# Antibody Fv design against an actinomycete NTF2 family protein

This site asks a binder to cover nonpolar surface while also satisfying the charged and polar groups beside it. The target, a nuclear transport factor 2 (NTF2) family protein from Actinomycetes, presents a hydrophobic patch, a helix with acidic residues at one end, and a neighbouring strand carrying both charges. All structures here are models, and each verdict on whether binding rises, falls or holds comes from computation rather than measurement.

Target sequence: MATSTPTARTDIAAALTDLLLTPGLELTEAVERHFAPDYRQRTDGRWDDRDEFMAHIAHLRTIVAGGSVQVLDEVAQGDRYADRHIIDVAKTDGSTVRTEVYLFGEFAPDGRFRRIEEATLMIEGADADRNLGSAR

Starting Fv: VH: EVQLQQSGPELVRPGASMKISCKASGYTFTFFNMNWVKQSHGKNLEWIGLIRPYSDKTSYNQKFKGKATLTVDKSSSTAYMELLSLTSEDSAVYYCARDDWFYWVLDASDYWGQGTTLTVSS VL: QAVVTQESALTTSPGETVTLTCRSSTGAITALDHANWVQEKPDHLFTGLIGGTSNRVPGVPARFSGSLIGDKAALTITGAQTEDEAIYFCALDSDKRWVFGGGTKLTVL

Modelled complex:
């Protein structure tokens, strides 16, 4: 028998779609599909464990009315992953947000994400004064 | 309308323990961290700690470890801070304050409770 | 272990622009410190003004803005008004650990 078997890796666009853009999919099921039991995420310098990540996604699900994910650059080697993607969000209050995300990740042996570290850049928002780089 | 309603003022004896409540309304309680802050002599603010209601996880200022215990009751959307072994140095006004943060979509808001005055006297 | 330092007091006049600053003992303040600005008015009335360095809390007047200037976080009031007389606190949130500054008493004469 083979001493190793390739495991299909989680597709970041599929993961984000299930997290935010798939009506009727339970949050626990979406997270279990794509993220390992020991998942941790660092966003803009703040670490969340799996429960904290789920809490943030649960919150986002109540304010997201729709949107899209576009992967602009993506590389993987071994268990290491990196991408640059755009998240477009239409909020329930009628406003829209466009955020560019730069991330590095690590896959668990079963192909789910075990760790993501990301930095975010709001490109377009309902409130232009929310952008840290307002002088851009 | 977001509102944080704290329990009323307390007069307690040295050595006692007491618990301050902070009832949240107007938002989903489990989505935001709750900070607790001490204001001494009507001016200086000291961060005591925070609790994330979704997971019950806490982070404490080292100065307040062993003095303060933060808890939540999710069913009543209420945060609590218990202060132990009270002394006159614990006489202060205490606040709860909501910490607003989430991924990819920024929504900056930060609400404070009205404060709870604690007087520790013999 | 960070110490956050602010001017103890500043005086301005109605219509003037004033900038309050916030410095950390551990180094330059960056976007990762998520600087917050909070206003205290008489009778312990605390109101959040700015979060995440520059994000104005909904309902806060546009004359309040937050930024990073050099190694510091800054709160700028463009066209100060008499009701802006208050104590202003800076707070840094580094990975869910908060440190408050000592506060700046702003007098508007």
């Amino acid at each position: 028998m083979a001493t190793s078997t390739p495991t299909a890796r989680t597709d970041i666009a599929a993961a984000l779609t299930d997290l935010l853009l798939t009506p009727g999919l339970e949050l626990t099921e979406a997270v279990e599909r794509h993220f390992a039991p020991d998942y941790r995420q660092r966003t803009d310098g703040r670490w969340d464990d799996r429960d904290e990540f789920m809490a943030h996604i649960a919150h986002l699900r109540t304010i997201v009315a729709g949107g899209s994910v576009q992967v602009l650059d993506e590389v993987a080697q071994g268990d290491r992953y990196a991408d640059r993607h755009i998240i477009d969000v239409a909020k329930t209050d009628g406003s829209t947000v466009r955020t560019e995300v730069y991330l590095f990740g690590e896959f668990a042996p079963d192909g789910r994400f075990r760790r993501i570290e990301e930095a975010t850049l709001m490109i377009e928002g309902a409130d232009a004064d929310r952008n840290l780089g307002s002088a851009r | 309308e977001v509102q944080l309603q704290q329990s009323g003022p307390e007069l307690v004896r040295p050595g006692a323990s007491m618990k301050i409540s902070c009832k949240a309304s107007g938002y989903t309680f489990t989505f935001f961290n709750m900070n607790w802050v001490k204001q001494s002599h009507g001016k200086n603010l000291e961060w005591i700690g925070l609790i994330r209601p979704y997971s019950d996880k806490t982070s404490y200022n080292q100065k307040f470890k062993g003095k303060a215990t933060l808890t939540v009751d999710k069913s009543s959307s209420t945060a609590y801070m218990e202060l132990l072994s009270l002394t006159s140095e614990d006489s202060a006004v205490y606040y709860c304050a909501r910490d607003d943060w989430f991924y990819w979509v920024l929504d900056a808001s930060d609400y404070w409770g009205q404060g709870t005055t604690l007087t520790v006297s013999s | 272990q960070a110490v956050v330092t602010q001017e103890s007091a500043l005086t301005t006049s109605p219509g003037e622009t004033v900038t309050l600053t916030c410095r950390s003992s551990t180094g330059a303040i960056t976007a990762l410190d998520h600087a917050n600005w909070v206003q205290e008015k008489p009778d312990h009335l605390f109101t959040g003004l700015i979060g995440g360095t520059s994000n104005r809390v909904p309902g806060v007047p546009a004359r309040f803005s937050g930024s990073l200037i050099g190694d510091k976080a800054a709160l700028t009031i463009t066209g100060a008004q008499t009701e802006d007389e208050a104590i202003y606190f800076c707070a840094l949130d580094s990975d869910k650990r908060w440190v408050f500054g000592g506060g700046t008493k702003l007098t508007v004469l």

Numbering runs sequentially along each chain and follows no antibody scheme. Binder residues are marked VH or VL. Each variant is built on and compared with the parent, the best design up to that point.

1. VL H34S is predicted to impair binding severely. In the parent, this CDR-L1 histidine hydrogen-bonds to the backbone of target D44, and both packs against and hydrogen-bonds to target R46. Serine is probably too short to bridge the two. The variant cannot be placed reliably on the target, and the histidine stays.

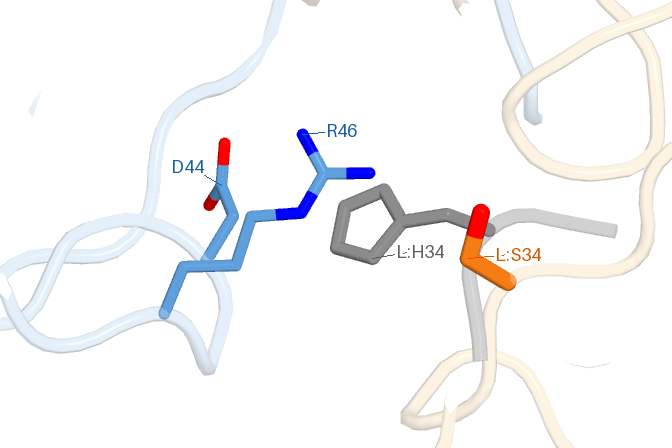
VL H34S laid onto the parent's pose near target D44 and R46, with the old side chain gray, the new one orange and target residues blue. Only one of the repeated predictions is pictured each time, with dashes for its possible hydrogen bonds; some don't hold up in repeat predictions, and the text doesn't count them.

2. VH F31Y with VL G52L ranks far lower than the parent. VH F31, in CDR-H1, lies against target A58, H59 and T62 on the helix, while VL G52, in CDR-L2, has no lasting contact with the target. One mutation adds a hydroxyl at the interface, and the other puts a branched side chain where there was none. No dependable pose emerges to separate their effects, and both are dropped.

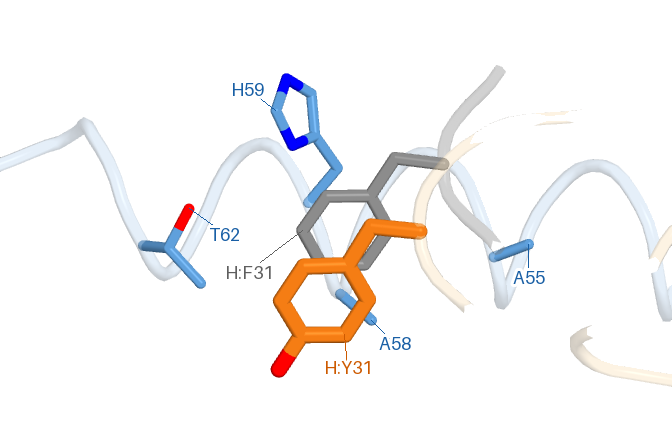
VH F31Y beside target A55, A58, H59 and T62.

3. VH Y54R with VH D107S is predicted to impair binding heavily. The CDR-H2 tyrosine rests on target D51, M54 and A55, whereas VH D107, in CDR-H3, has no steady partner on the target. Arginine might seem suited to an acidic neighbour, but it gives up a ring that covers nonpolar surface. The modelled placement is uncertain and either mutation could be responsible, so neither is kept.

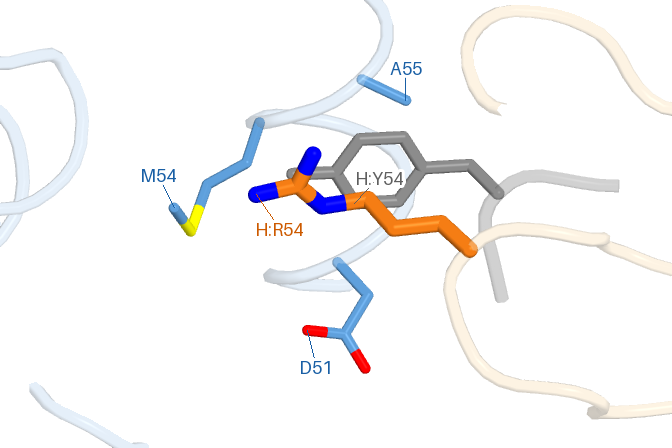
VH Y54R with target D51, M54 and A55.

4. VL S54V ranks about level with the parent. Serine and valine alike only graze target R130 from this CDR-L2 position, so the added nonpolar surface probably has little to bury itself against. Elsewhere, VH K57 stops packing on target D49. The parent is unchanged.

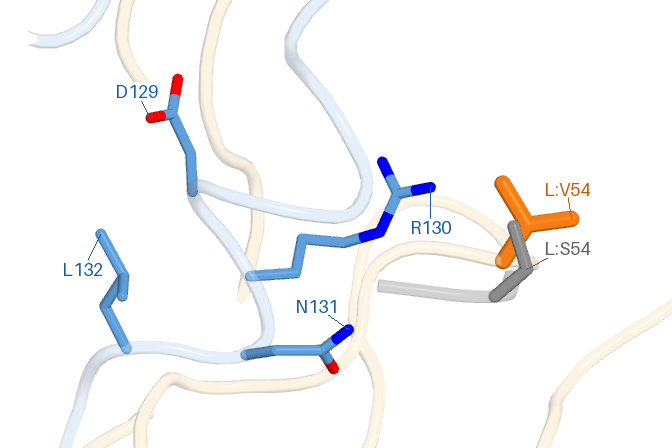
VL S54V near target D129, R130, N131 and L132.

5. VH K57S ranks lower. The CDR-H2 lysine packs against target D49 and forms a salt bridge with it, while serine makes no stable contact. The pose moves, VH Y54 leaves target D51, and VH W104 loses its hydrogen bond to target E118. A long, positive side chain appears to help hold the Fv against this acidic loop, and the lysine is retained.

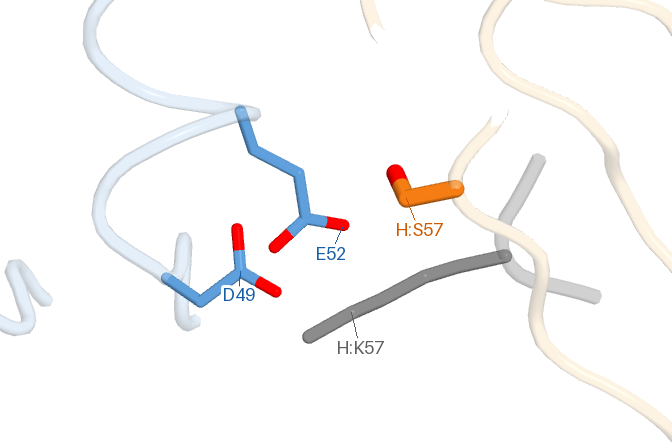
VH K57S with target D49 and E52.

6. VH Y54I is predicted to improve binding. Isoleucine keeps the packing on target D51 and A55 and exchanges target M54 for E52. As the pose adjusts, VH S55 packs on and hydrogen-bonds to target E52, and VH W104 reaches target V89. In return, VH K57 no longer packs on target D49, and VH Y103 loses its packing on target Q41 and its hydrogen bond to target D48. A fully nonpolar side chain may suit this patch of helix, although the gain could also come from the wider rearrangement. This variant becomes the parent.

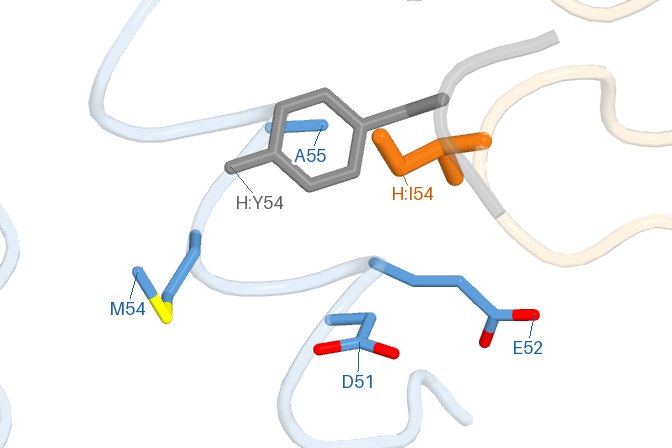
VH Y54I against target D51, E52, M54 and A55.

7. With VH F32N and VH Y103Q, the design ranks far lower. In the current parent, VH F32 in CDR-H1 packs on target H59, and VH Y103 in CDR-H3 packs on target T43. Both rings give way to smaller polar amides, which plausibly cover these surfaces less well and cost more to remove from water. The modelling settles on no trustworthy pose, and the pair is discarded.

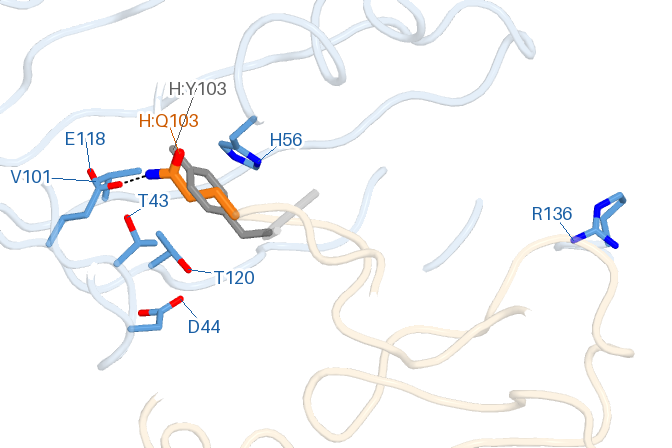
VH Y103Q among target T43, D44, H56, V101, E118, T120 and R136.

8. VH R52N with VL D93Y is predicted to impair binding sharply. The CDR-H2 arginine forms salt bridges with target D48 and E52, packs on the latter, and hydrogen-bonds to the backbone of target W47. VL D93, in CDR-L3, pairs with target R46. Neutral replacements cannot preserve these charge pairs, a likely reason that no convincing pose is found, though the share of each mutation is unknown. The parent stands.

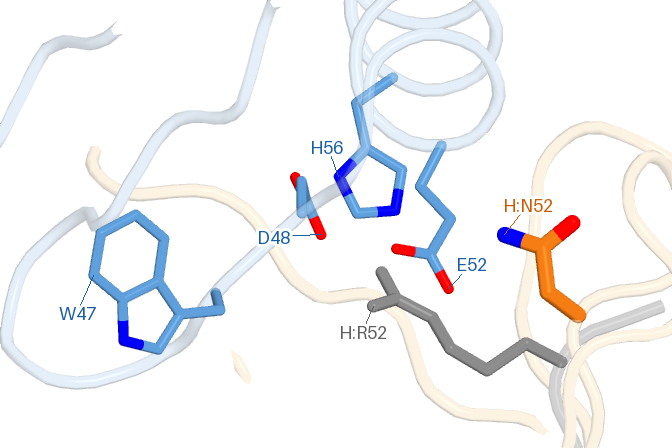
VH R52N with target W47, D48, E52 and H56.

9. VH F31Y on its own leaves predicted binding essentially unchanged. Tyrosine packs on target A58 and H59 just as phenylalanine does, and its hydroxyl finds no partner. This tolerance points to VL G52L, or to the combination, as the trouble in variant 2, although the parent has changed since then. Phenylalanine is kept.

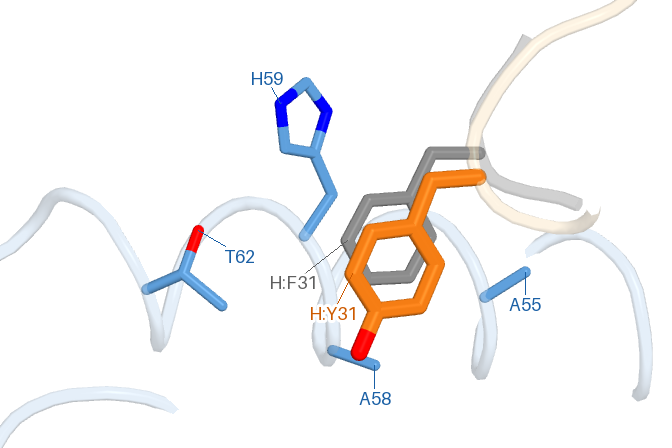
VH F31Y alongside target A55, A58, H59 and T62.

10. VH F32N with VH Y103H ranks far below the parent. The residues replaced are again those that pack on target H59 and T43, and again the complex has no reliable pose. Offering a smaller, more polar ring at VH 103 does not rescue the design. Because variant 7 also contains VH F32N, that mutation could explain both results, and neither tests VH 103 alone. Both mutations are left behind.

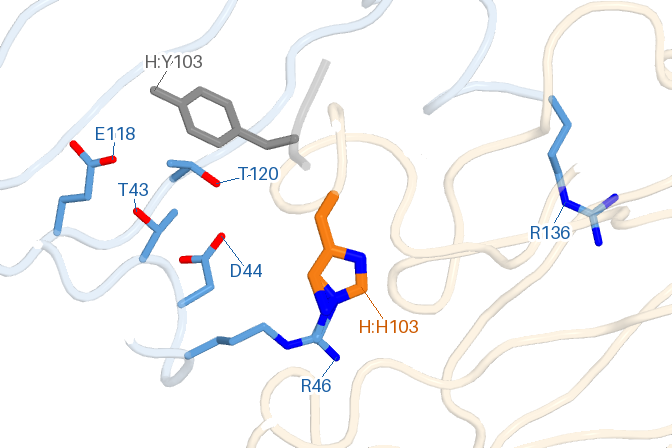
VH Y103H among target T43, D44, R46, E118, T120 and R136.

11. VH F102Y ranks about the same as the parent. The CDR-H3 phenylalanine packs on target H56 and L60. Tyrosine keeps the contact with target H56 and hydrogen-bonds to target D48, but leaves target L60. The pose also shifts, taking VH Y103 off target T43 and breaking the hydrogen bond from VL D95 to the backbone of target W47. The new bond seems only to offset these losses, and the mutation is not carried forward.

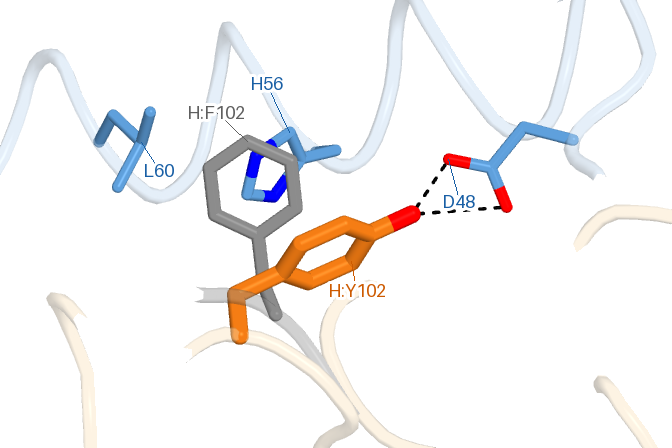
VH F102Y with target D48, H56 and L60.

12. VH F102L with VL K96H is predicted to improve binding. Leucine holds on to target H56 and L60 and adds target H59. In CDR-L3, histidine gives up the lysine's salt bridge with target D48, but preserves the hydrogen bond to the backbone of target W47 and packs on target R46. Nearby, VH W101 packs on target T43, and VH Y103 regains target F53 and its hydrogen bond to target D48, while VH W104 loses target V89. Leucine may fit the helix more closely, and a largely neutral ring may sit more easily beside arginine than lysine does. Neither can be credited alone, and both enter the new parent.

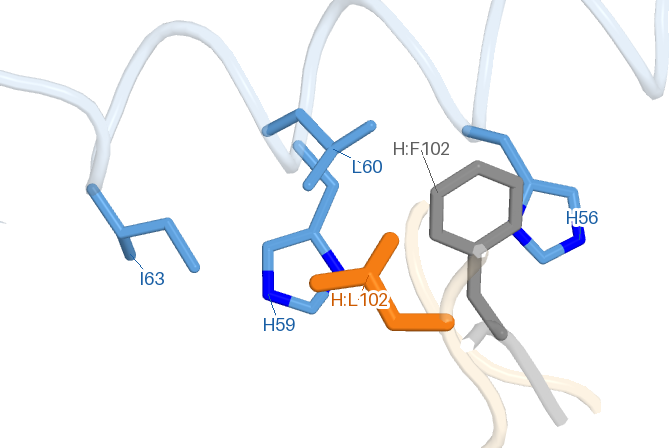
VH F102L against target H56, H59, L60 and I63.

13. VH R52L with VL H96F ranks much lower. Leucine still packs on target E52, but the arginine's salt bridges with target D48 and E52 disappear. Phenylalanine likewise still packs on target R46. Neither new residue hydrogen-bonds to the backbone of target W47, as both old ones do, and VH I54 loses contact with target D51. With packing largely preserved, the missing polar interactions are the likely cost. Neither mutation is adopted.

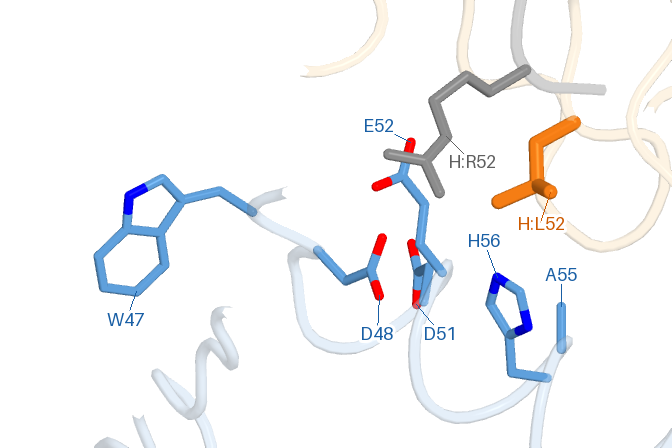
VH R52L with target W47, D48, D51, E52, A55 and H56.

14. VH I54F with VL V57N ranks higher. Phenylalanine packs on target D51, M54 and A55, recovering the starting tyrosine's footprint without its hydroxyl. VH S55 moves from target E52 to D51, VH K57 gains a salt bridge with target D51, and VL H96 hydrogen-bonds to target D48. VH R52 lets go of the backbone of target W47. VL 57, in CDR-L2, has no consistent target contact as either valine or asparagine. The contacts therefore suggest VH I54F as the main contributor, though it is not isolated. Both mutations are kept.

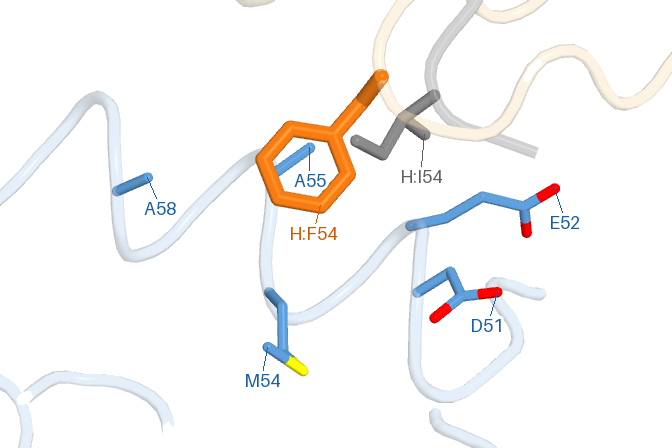
VH I54F against target D51, E52, M54, A55 and A58.

Variant 14 is the best design overall. It carries VH Y54F, VH F102L, VL V57N and VL K96H relative to the start, ranks far higher than that design, and has a confidently predicted interface.

Final Fv: VH: EVQLQQSGPELVRPGASMKISCKASGYTFTFFNMNWVKQSHGKNLEWIGLIRPFSDKTSYNQKFKGKATLTVDKSSSTAYMELLSLTSEDSAVYYCARDDWLYWVLDASDYWGQGTTLTVSS VL: QAVVTQESALTTSPGETVTLTCRSSTGAITALDHANWVQEKPDHLFTGLIGGTSNRNPGVPARFSGSLIGDKAALTITGAQTEDEAIYFCALDSDHRWVFGGGTKLTVL

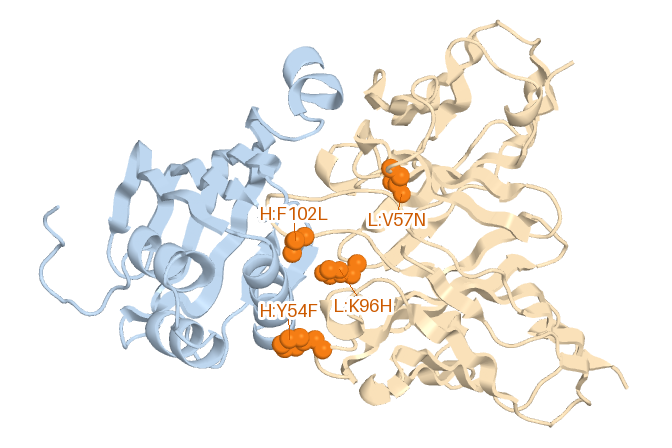
The whole final complex, with the target pale blue, the binder pale orange and side chains that differ from the start as orange spheres.

The predictions favor nonpolar side chains along the target's helix: phenylalanine at VH 54, a ring at VH 31 and VH 32, and leucine at VH 102, where it is tested only alongside VL K96H. VH W104 sits among target L16, L20, I57, L60 and I87 and hydrogen-bonds to target T99 and E118, flanked by VH W101, Y103 and V105. This cluster looks central, though only VH Y103 among them is ever mutated.

At the polar edge, the models favor matched partners. VH R52 and VH K57 supply positive charge for target E52, D49 and D51. VL H34, VL D93, VL H96 and, in the final model, VH D107 surround target R46, while VL D95 and VL H96 hydrogen-bond to the backbone of target W47.

The clearest mutations to avoid are serine at VL 34 and at VH 57, each predicted to impair binding by itself. Paired mutations also argue against neutralizing VH R52, replacing VH F32 with a small polar residue, or adding bulk at VL G52. An extra hydroxyl at VH 31 or VH 102 brings no predicted gain.